# Side-chain swaps in a minibinder against an FHA domain-containing protein

The target is an FHA domain-containing protein from a Planctomycetota bacterium.

Target sequence: MSTETWILKDFFVQFGRMPKEEFLEKFDGGFLLVRFRDTPPLVVSLLRDPKFQLLIGSDEDCDLDFIGDPTLDPEHCKLVYHEGFKGWTVEDLDTSFGTHLDGDRLSAARPTLLRNRSVFKPGGGLTELQFYEAESLQARIAQSGVTRSLKRNKAPKDEGE

Starting binder sequence: MKTLYKFKYEEDGFKFIVRVKIQGYDEDSGLDLYKFKVRYTDSLRILLVDVPIEEKDIKKKAKELFEEFYKEFKKSQ

Predicted starting complex, target first:
């Protein structure tokens, strides 16, 4: 049982042309799209497993550590999978700057459901994580690859699409 | 949760760290569940694996996971 990371660009190259059914067979969980300062964006896989959790913070003991974000507590928030409703929650660990989910500051120590494409920002906004369901991320990377190919076609289409 | 073990690896001038912390307990196996984090030191690239394993086997498992990570890391270089 493993969580892996990819540079977003490499993820698109590697999986952007994979058939939808094959992609969803390979990735049956969720994803985080991680933006941190000026580093390349990352894709992080999330597991659909009752024991799955990620600790996020500035401490090297975290699962996802963002040492270069001074607005993060050492242990800042955690992401947990819940088999009961087959979804993921994020919980702020009573931190100085808090954790914002879709612009709203979370209550400390209260797990909150991540909806598809929800964005949570631990701390002061230097670190941003966007949750995707696997089907939603697949749709985005497949459409992006097809759209770029069609846009590079120099001949106008007679279909009008 | 605090790191219980830290292993350093170096290959072809690249430096890696495997950190191991206790994650919980695995009822199916009756073993403690350890989380291994393999990281290339110069990026945010990681591999995270939860393993129900005996503490005496942790060092061997850490090396195994580093080798697995390095194999994939090398392909992207």
């Amino acid at each position: 049982m493993s969580t892996e990371t990819w540079i977003l660009k490499d993820f698109f190259v590697q999986f952007g042309r994979m058939p939808k059914e094959e992609f969803l067979e390979k990735f049956d969980g969720g994803f985080l799209l991680v933006r941190f300062r000026d580093t390349p964006p990352l894709v992080v896989s999330l597991l659909r497993d009752p024991k799955f959790q990620l600790l996020i913070g500035s401490d090297e003991d975290c699962d996802l550590d963002f040492i270069g974000d001074p607005t993060l507590d050492p242990e800042h928030c955690k992401l947990v999978y819940h088999e009961g409703f087959k979804g993921w929650t994020v919980e702020d660990l009573d931190t100085s700057f808090g954790t914002h989910l879709d612009g709203d500051r979370l209550s400390a120590a209260r797990p909150t459901l991540l909806r598809n494409r929800s964005v949570f920002k631990p701390g002061g906004g230097l670190t941003e994580l966007q949750f995707y369901e696997a089907e939603s991320l697949q749709a985005r990377i497949a459409q992006s690859g097809v759209t770029r190919s069609l846009k590079r076609n120099k001949a106008p289409k007679d279909e009008g699409e | 949760m605090k790191t219980l073990y830290k292993f350093k690896y170096e290959e072809d001038g690249f430096k890696f760290i495997v950190r191991v912390k206790i994650q919980g307990y695995d009822e199916d196996s009756g073993l403690d569940l350890y989380k291994f984090k393999v990281r290339y030191t110069d990026s945010l690239r990681i591999l995270l694996v939860d393993v129900p394993i005996e503490e005496k086997d942790i060092k061997k498992k850490a090396k195994e996971l580093f080798e697995e990570f390095y194999k994939e890391f090398k392909k992207s270089q």

All structures and binding effects described here are computed predictions, not measurements.

## Design 1: L44M+L47W+E72K+S76E

The model predicts that L44M+L47W+E72K+S76E strengthens the interface, and this design becomes the running best. In a binder loop, Met44 keeps leucine's contacts with target Leu42 and Phe66, gives up target Phe36, and adds a backbone hydrogen bond to target Thr5. On the binder's fourth strand, where Leu47 only grazed the target, the broad ring of Trp47 lies against target Ser2 and Glu4 and hydrogen-bonds to the serine.

Neither helix position had a lasting contact before. Binder Lys72 now forms a salt bridge with target Glu4, as does the unchanged binder Arg45, while binder Glu76 sits near the like charge of target Asp10. Better engagement of the target's first strand may explain the gain, but no single swap can be credited.

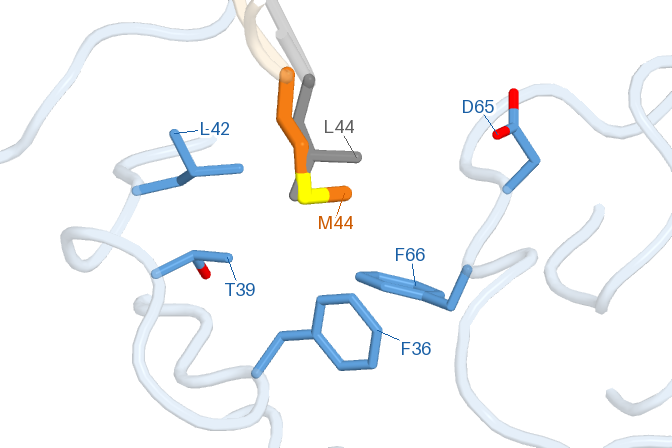
L44M near target Phe36, Leu42 and Phe66, with the old side chain in gray, the new one in orange and target residues in blue. Each close-up shows one of several predicted models, with close polar atoms joined by dashes; a bond that most other predictions lack is treated as absent in the text.

## Design 2: R45F

R45F probably makes a worse binder and is set aside. Binder Arg45 rests against target Glu4 and Trp6, pairs with the glutamate's charge and hydrogen-bonds to the backbone of target Thr5. Phenylalanine can supply neither polar interaction and touches target Ile7 instead. Binder Met44 and Ile46 also lose backbone bonds to that threonine, suggesting that the arginine steadies its neighbors.

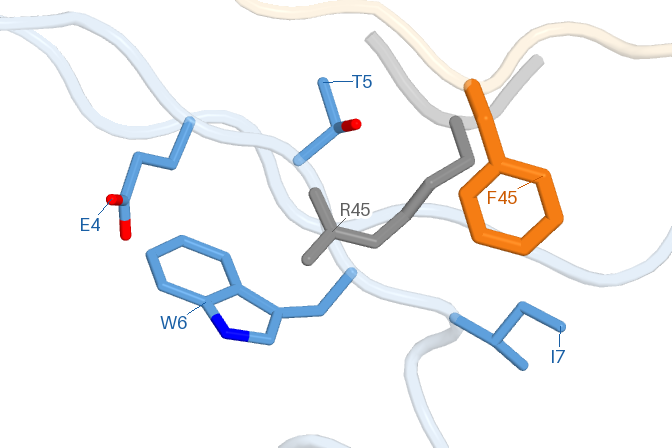
R45F beside target Glu4, Thr5, Trp6 and Ile7.

## Design 3: I46H

The I46H variant is predicted to bind about as tightly as the running best, which is retained. On the binder's fourth strand, histidine preserves isoleucine's backbone pairing and packing with target Thr5 and adds a hydrogen bond to the backbone of target Asp63. Hydrogen bonds lost at binder Lys37 and Met44 may offset that addition.

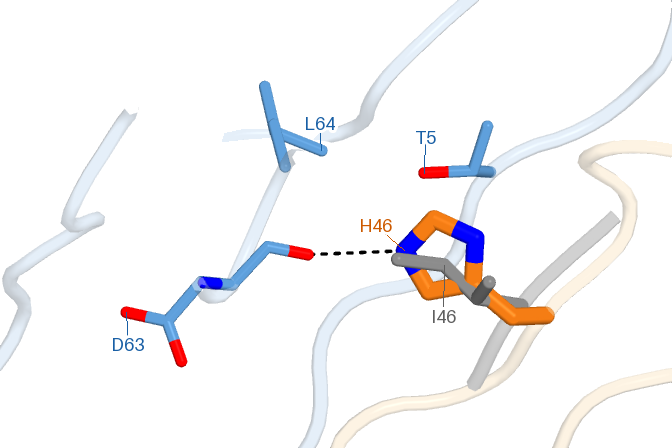
I46H with target Thr5, Asp63 and Leu64.

## Design 4: W47F

W47F probably makes no difference to binding, and tryptophan stays. Binder Phe47 still covers target Ser2 and Glu4 but has no ring nitrogen to donate a hydrogen bond to the serine. That bond appears dispensable here, and even the loss of the salt bridge from binder Arg45 to target Glu4 brings no clear penalty.

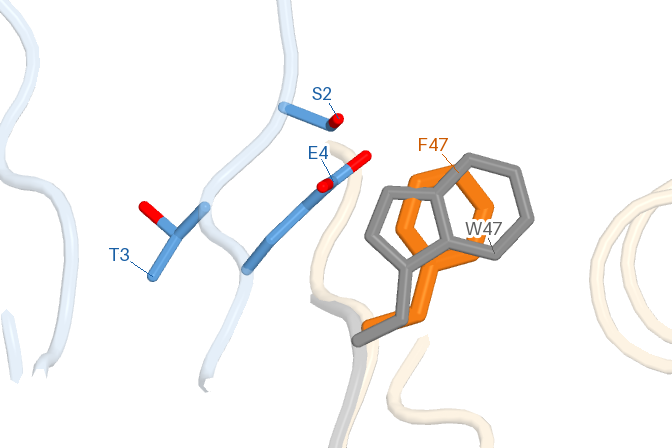
W47F against target Ser2, Thr3 and Glu4.

## Design 5: M44V+R45Y+I46T+K72R

Placed in the running best, M44V+R45Y+I46T+K72R shifts predicted binding sharply for the worse and is discarded. The shorter binder Val44 reaches target Leu42 but loses target Phe66 and Thr5. Binder Tyr45 merely brushes that threonine, with none of arginine's contacts, and binder Thr46 keeps only the backbone pairing with it. Since binder Arg72 preserves the salt bridge to target Glu4, the damage more likely arises at positions 44 to 46.

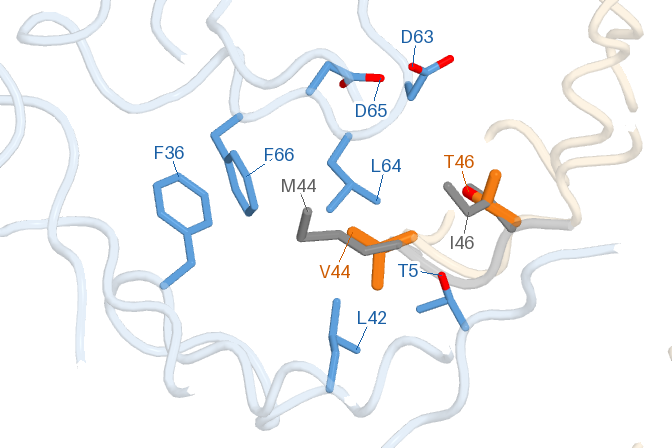
M44V and I46T with target Thr5, Leu42, Asp63 and Phe66.

## Design 6: R39W

With R39W introduced, the computed affinity falls, so arginine is kept. From the binder's third strand, Arg39 forms a salt bridge with target Asp65, whereas tryptophan finds no stable partner. Other contacts shift in both directions, but the simplest inference is that this acidic loop prefers a positive charge to a large neutral ring.

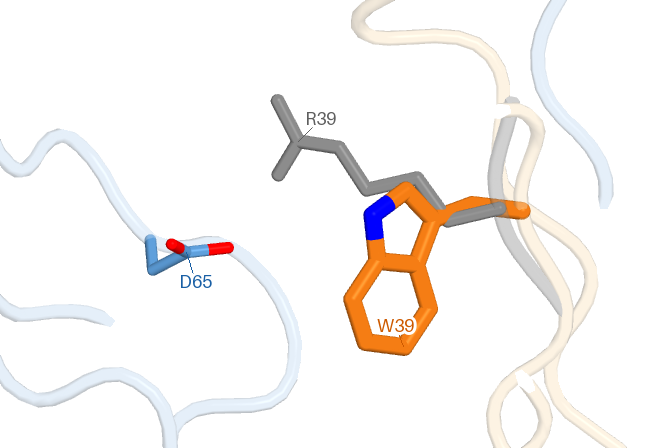
R39W near target Asp65.

## Design 7: K35R+D50N

According to the model, K35R+D50N strengthens the interface, and both swaps enter the running best. On the binder's third strand, Arg35 retains lysine's contacts with target Asp63 and the backbone of target Gln53. With its broad guanidinium group, it also reaches target Phe52 and the backbone of target Lys51.

Binder Asn50, on the fourth strand, keeps aspartate's backbone pairing with target Met1, though not its packing there, and gains the same new partners as the arginine. Removing a negative charge may also suit this largely acidic surface, but the two contributions cannot be separated.

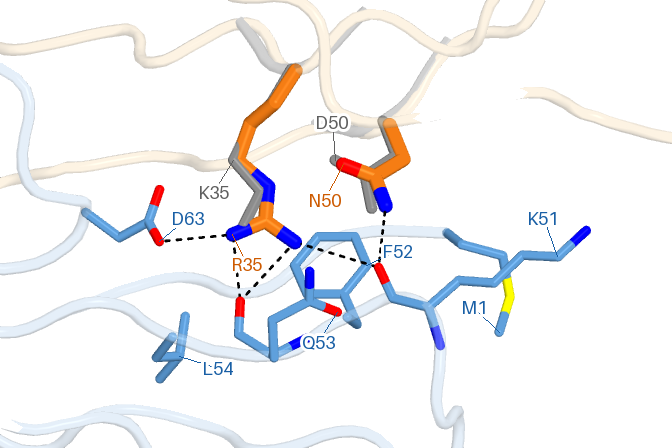
K35R and D50N around target Met1, Lys51, Phe52, Gln53 and Asp63.

## Design 8: K37R

K37R is probably a neutral change and is not carried forward. On the binder's third strand, arginine trades lysine's hydrogen bonds to the backbone of target Glu60 and Cys62 for a bond to the backbone of target Asp63. Both side chains pair with target Asp65, so charge seems to matter more than shape.

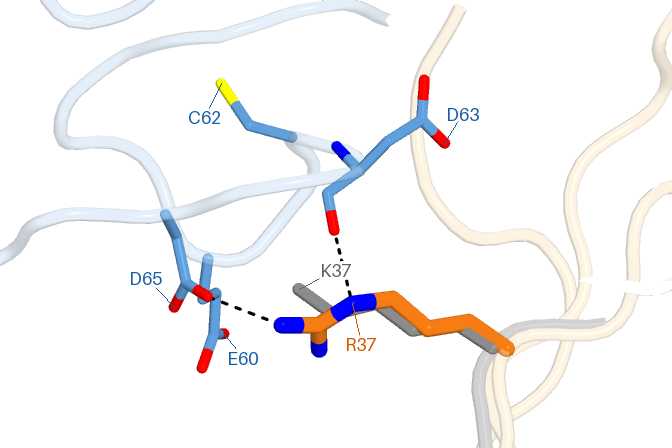
K37R among target Glu60, Cys62, Asp63 and Asp65.

## Design 9: W47Y+I53V

The W47Y+I53V variant is expected to bind less tightly than the running best and is dropped. Binder Tyr47 lies on target Ser2 and Glu4 without tryptophan's hydrogen bond, and binder loop position 53 makes no persistent contact as either residue. Binder Arg35 and Arg45 also lose some contact. Because W47F shed the same hydrogen bond harmlessly, the contacts do not fully explain the decline.

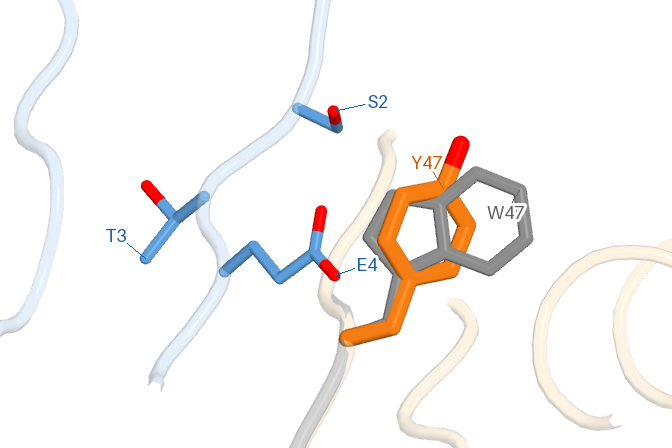
W47Y against target Ser2, Thr3 and Glu4.

## Design 10: R35V

R35V probably impairs binding severely and is not adopted. Binder Arg35 links the target's Lys51–Gln53 loop to its Asp63, whereas short, uncharged valine holds on to neither. Binder Met44, Arg45 and Asn50 lose contacts too. This single swap suggests that a long, basic side chain here anchors much of the interface.

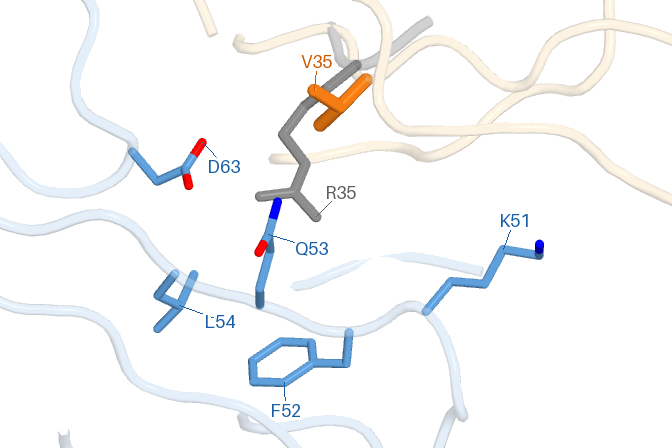
R35V facing target Lys51, Phe52, Gln53 and Asp63.

## Design 11: R35D+R45N

Added to the running best, R35D+R45N moves predicted binding steeply downward, and both arginines stay. Binder Asp35 replaces the salt bridge to target Asp63 with a likely repulsion. Binder Asn45, shorter and neutral, loses the hold on target Glu4, Thr5 and Trp6. New salt bridges from binder Lys6 to target Glu60 and binder Arg19 to target Asp63 evidently do not compensate.

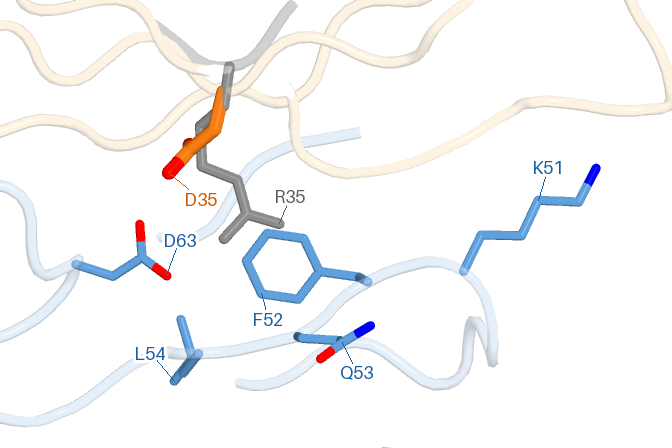
R35D with target Lys51, Phe52, Gln53 and Asp63.

## Design 12: L33N

With L33N in place, the modelled affinity rises, giving a new running best. Leu33, on the binder's third strand, leans on target Lys51, while asparagine has no lasting target contact. Binder Arg35 and Asn50 also release that lysine's backbone. The contacts do not account for the gain, though they imply that these interactions with the lysine are not essential.

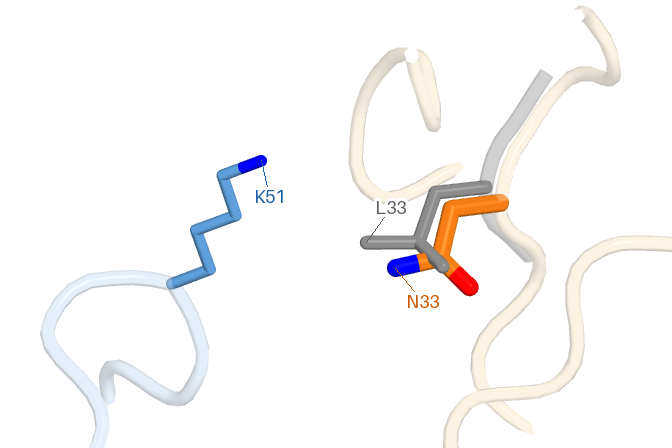
L33N near target Lys51.

## Design 13: W47F+K72E

The model indicates that W47F+K72E weakens the interface, so neither swap is kept. Binder Phe47 again packs against target Ser2 and Glu4 without the hydrogen bond. Binder Glu72 gives up lysine's salt bridge to target Glu4, and binder Arg45 loses that partner too. As W47F alone was neutral in an earlier background, the charge reversal is the likelier cause.

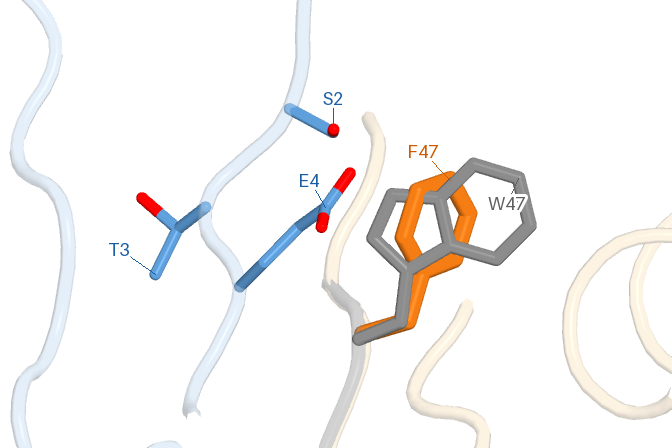
W47F over target Ser2, Thr3 and Glu4.

## Design 14: K21N+E76R

K21N+E76R probably yields a poorer binder and is left behind. On the binder's second strand, Lys21 pairs with target Asp63 and hydrogen-bonds to the backbone of target Asp61, which asparagine only skims. Binder Arg76 keeps glutamate's hydrogen bond to target Gln14, removes the like charge near target Asp10, and reaches target Glu4 and Trp6. However, binder Arg45 loses target Glu4 and Thr5, perhaps through competition between the arginines. Either swap could be responsible.

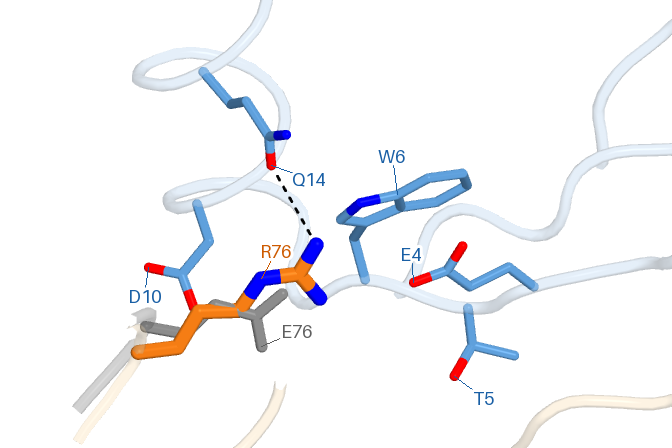
E76R with target Glu4, Trp6, Asp10 and Gln14.

## Design 15: V49I

The V49I variant is computed to bind about as tightly as the running best, and valine remains. Both branched side chains rest on target Ser2 from the binder's fourth strand. The extra carbon finds no new partner, and binder Asn50 loses its backbone pairing with target Met1 at no evident cost.

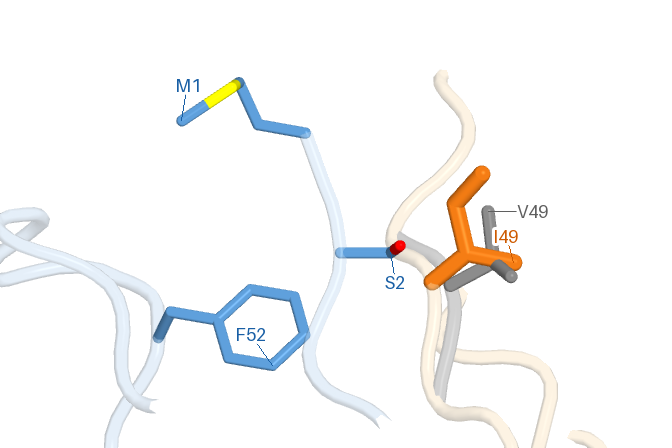
V49I beside target Met1, Ser2 and Phe52.

## Design 16: R35G+V49A

R35G+V49A probably harms binding greatly and is discarded. The model cannot place this variant reliably, so its contacts are unknown. Glycine removes the binder side chain that engages target Phe52, Gln53 and Asp63, and alanine shortens the one on target Ser2. Losing binder Arg35 could be enough, given R35V, although both swaps may also destabilize the binder's sheet.

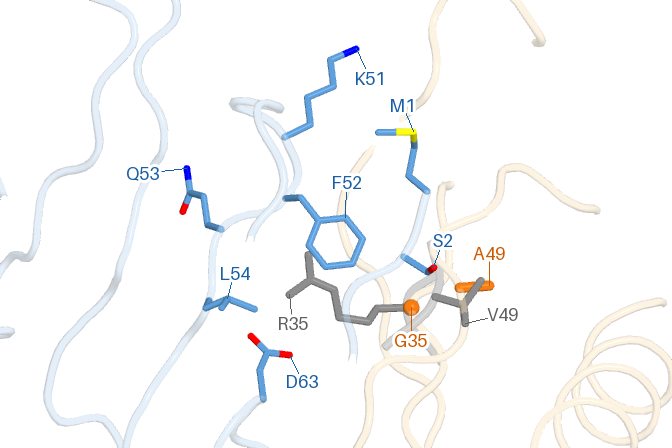
R35G and V49A, laid onto the earlier design's pose, near target Ser2, Phe52, Gln53 and Asp63.

## Design 17: K2Q+K21E+M44Q+R45A

Introduced into the running best, K2Q+K21E+M44Q+R45A shifts predicted binding very unfavorably and is not retained. No dependable arrangement of the complex emerges, so only the old contacts offer clues. Binder Lys2 hardly meets target Asp61, but K21E reverses a charge paired with target Asp63. M44Q makes polar the side chain on target Leu42 and Phe66, and R45A removes the one on target Glu4 and Trp6. Several losses plausibly add up.

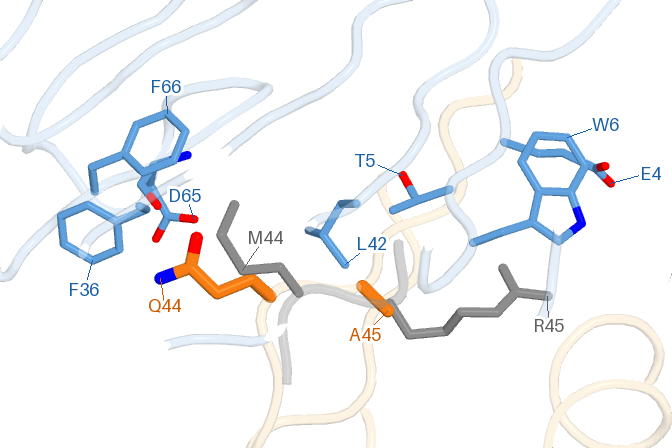
M44Q and R45A with target Glu4, Trp6, Leu42 and Phe66.

## Design 18: R45H

With R45H introduced, the predicted affinity drops steeply, so arginine stays. Like phenylalanine before it, binder His45 touches target Ile7 instead of target Glu4, Thr5 and Trp6. Binder Glu76 also loses its hydrogen bond to target Gln14. Histidine is shorter and mostly uncharged at neutral pH, which suggests that the site needs arginine's combination of reach, charge and hydrogen bonding.

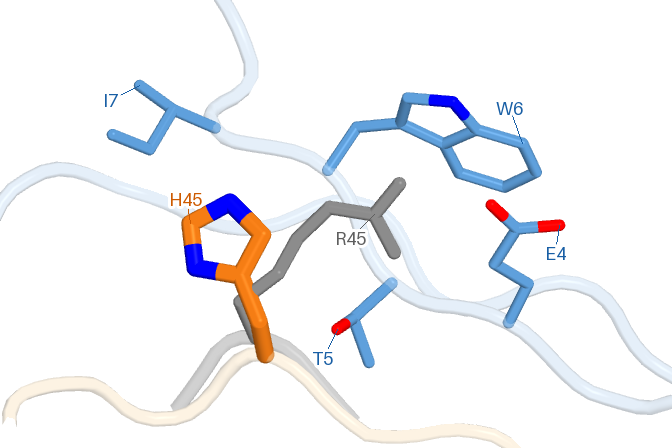
R45H beside target Glu4, Thr5, Trp6 and Ile7.

## Design 19: I46Q+V49Y

In the model, I46Q+V49Y leaves the strength of the interface about unchanged, and the running best stands. Binder Gln46 keeps isoleucine's backbone pairing with target Thr5 and adds a hydrogen bond to the backbone of target Asp63. Binder Tyr49 contacts target Ser2 as valine does, while binder Trp47 leaves the serine and hydrogen-bonds to target Glu4. These exchanges appear to balance.

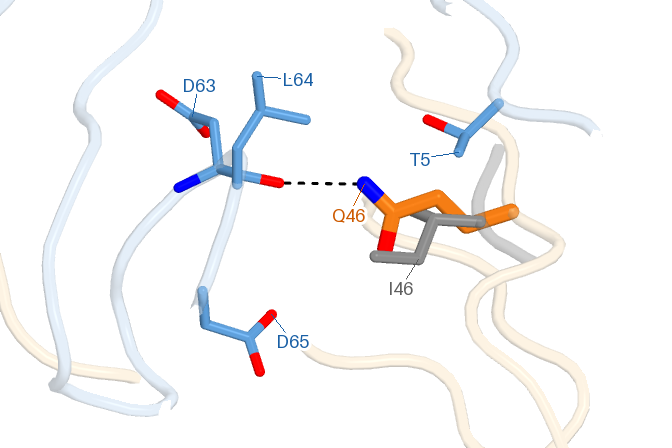
I46Q with target Thr5, Asp63, Leu64 and Asp65.

## The final design

The best overall is design 12, which carries L33N+K35R+L44M+L47W+D50N+E72K+S76E. It is predicted to bind far better than the starting binder, with a confidently modelled interface.

Final binder sequence: MKTLYKFKYEEDGFKFIVRVKIQGYDEDSGLDNYRFKVRYTDSMRIWLVNVPIEEKDIKKKAKELFEEFYKKFKKEQ

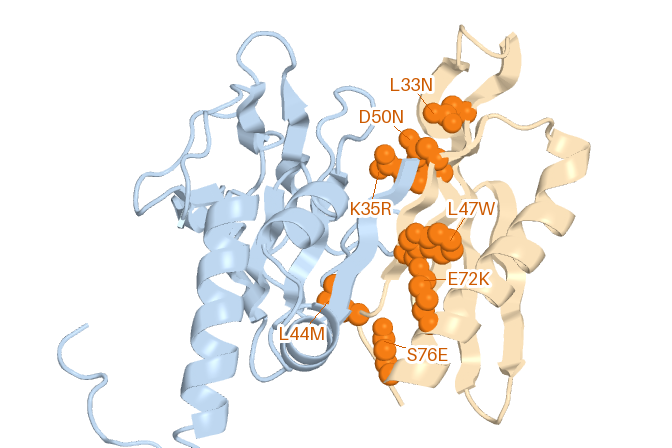
The whole final complex, with the target in pale blue, the binder in pale orange and side chains that differ from the start as orange spheres.

## What this target wants from a binder

The predictions favor a binder that pairs a strand with the target's N-terminal strand and presents positive charge to the acids around it. The backbones of binder positions 46, 48 and 50 meet target Thr5, Thr3 and Met1. Side chains in this stretch have some latitude: 46 accepts isoleucine, histidine or glutamine, 47 tryptophan or phenylalanine, and 49 valine, isoleucine or tyrosine, with glutamine and tyrosine tested only together. Binder Met44 supplies hydrophobic contact with target Leu42 and Phe66, though its effect is never isolated.

The clearest preferences are for binder Arg35, spanning target Phe52, Gln53 and Asp63, and binder Arg45, engaging target Glu4, Thr5 and Trp6. Binder Arg39 and either lysine or arginine at 37 suit target Asp65, while binder Arg19 pairs with target Glu60. Designs with combined swaps also support binder Lys21 opposite target Asp63 and binder Lys72 opposite target Glu4. At binder position 33, asparagine is favored over leucine for reasons that remain unclear.

The predictions disfavor short, aromatic or acidic replacements for the basic residues that form salt bridges. They also caution against judging a swap by its own new contacts, since these can coincide with losses at neighboring residues.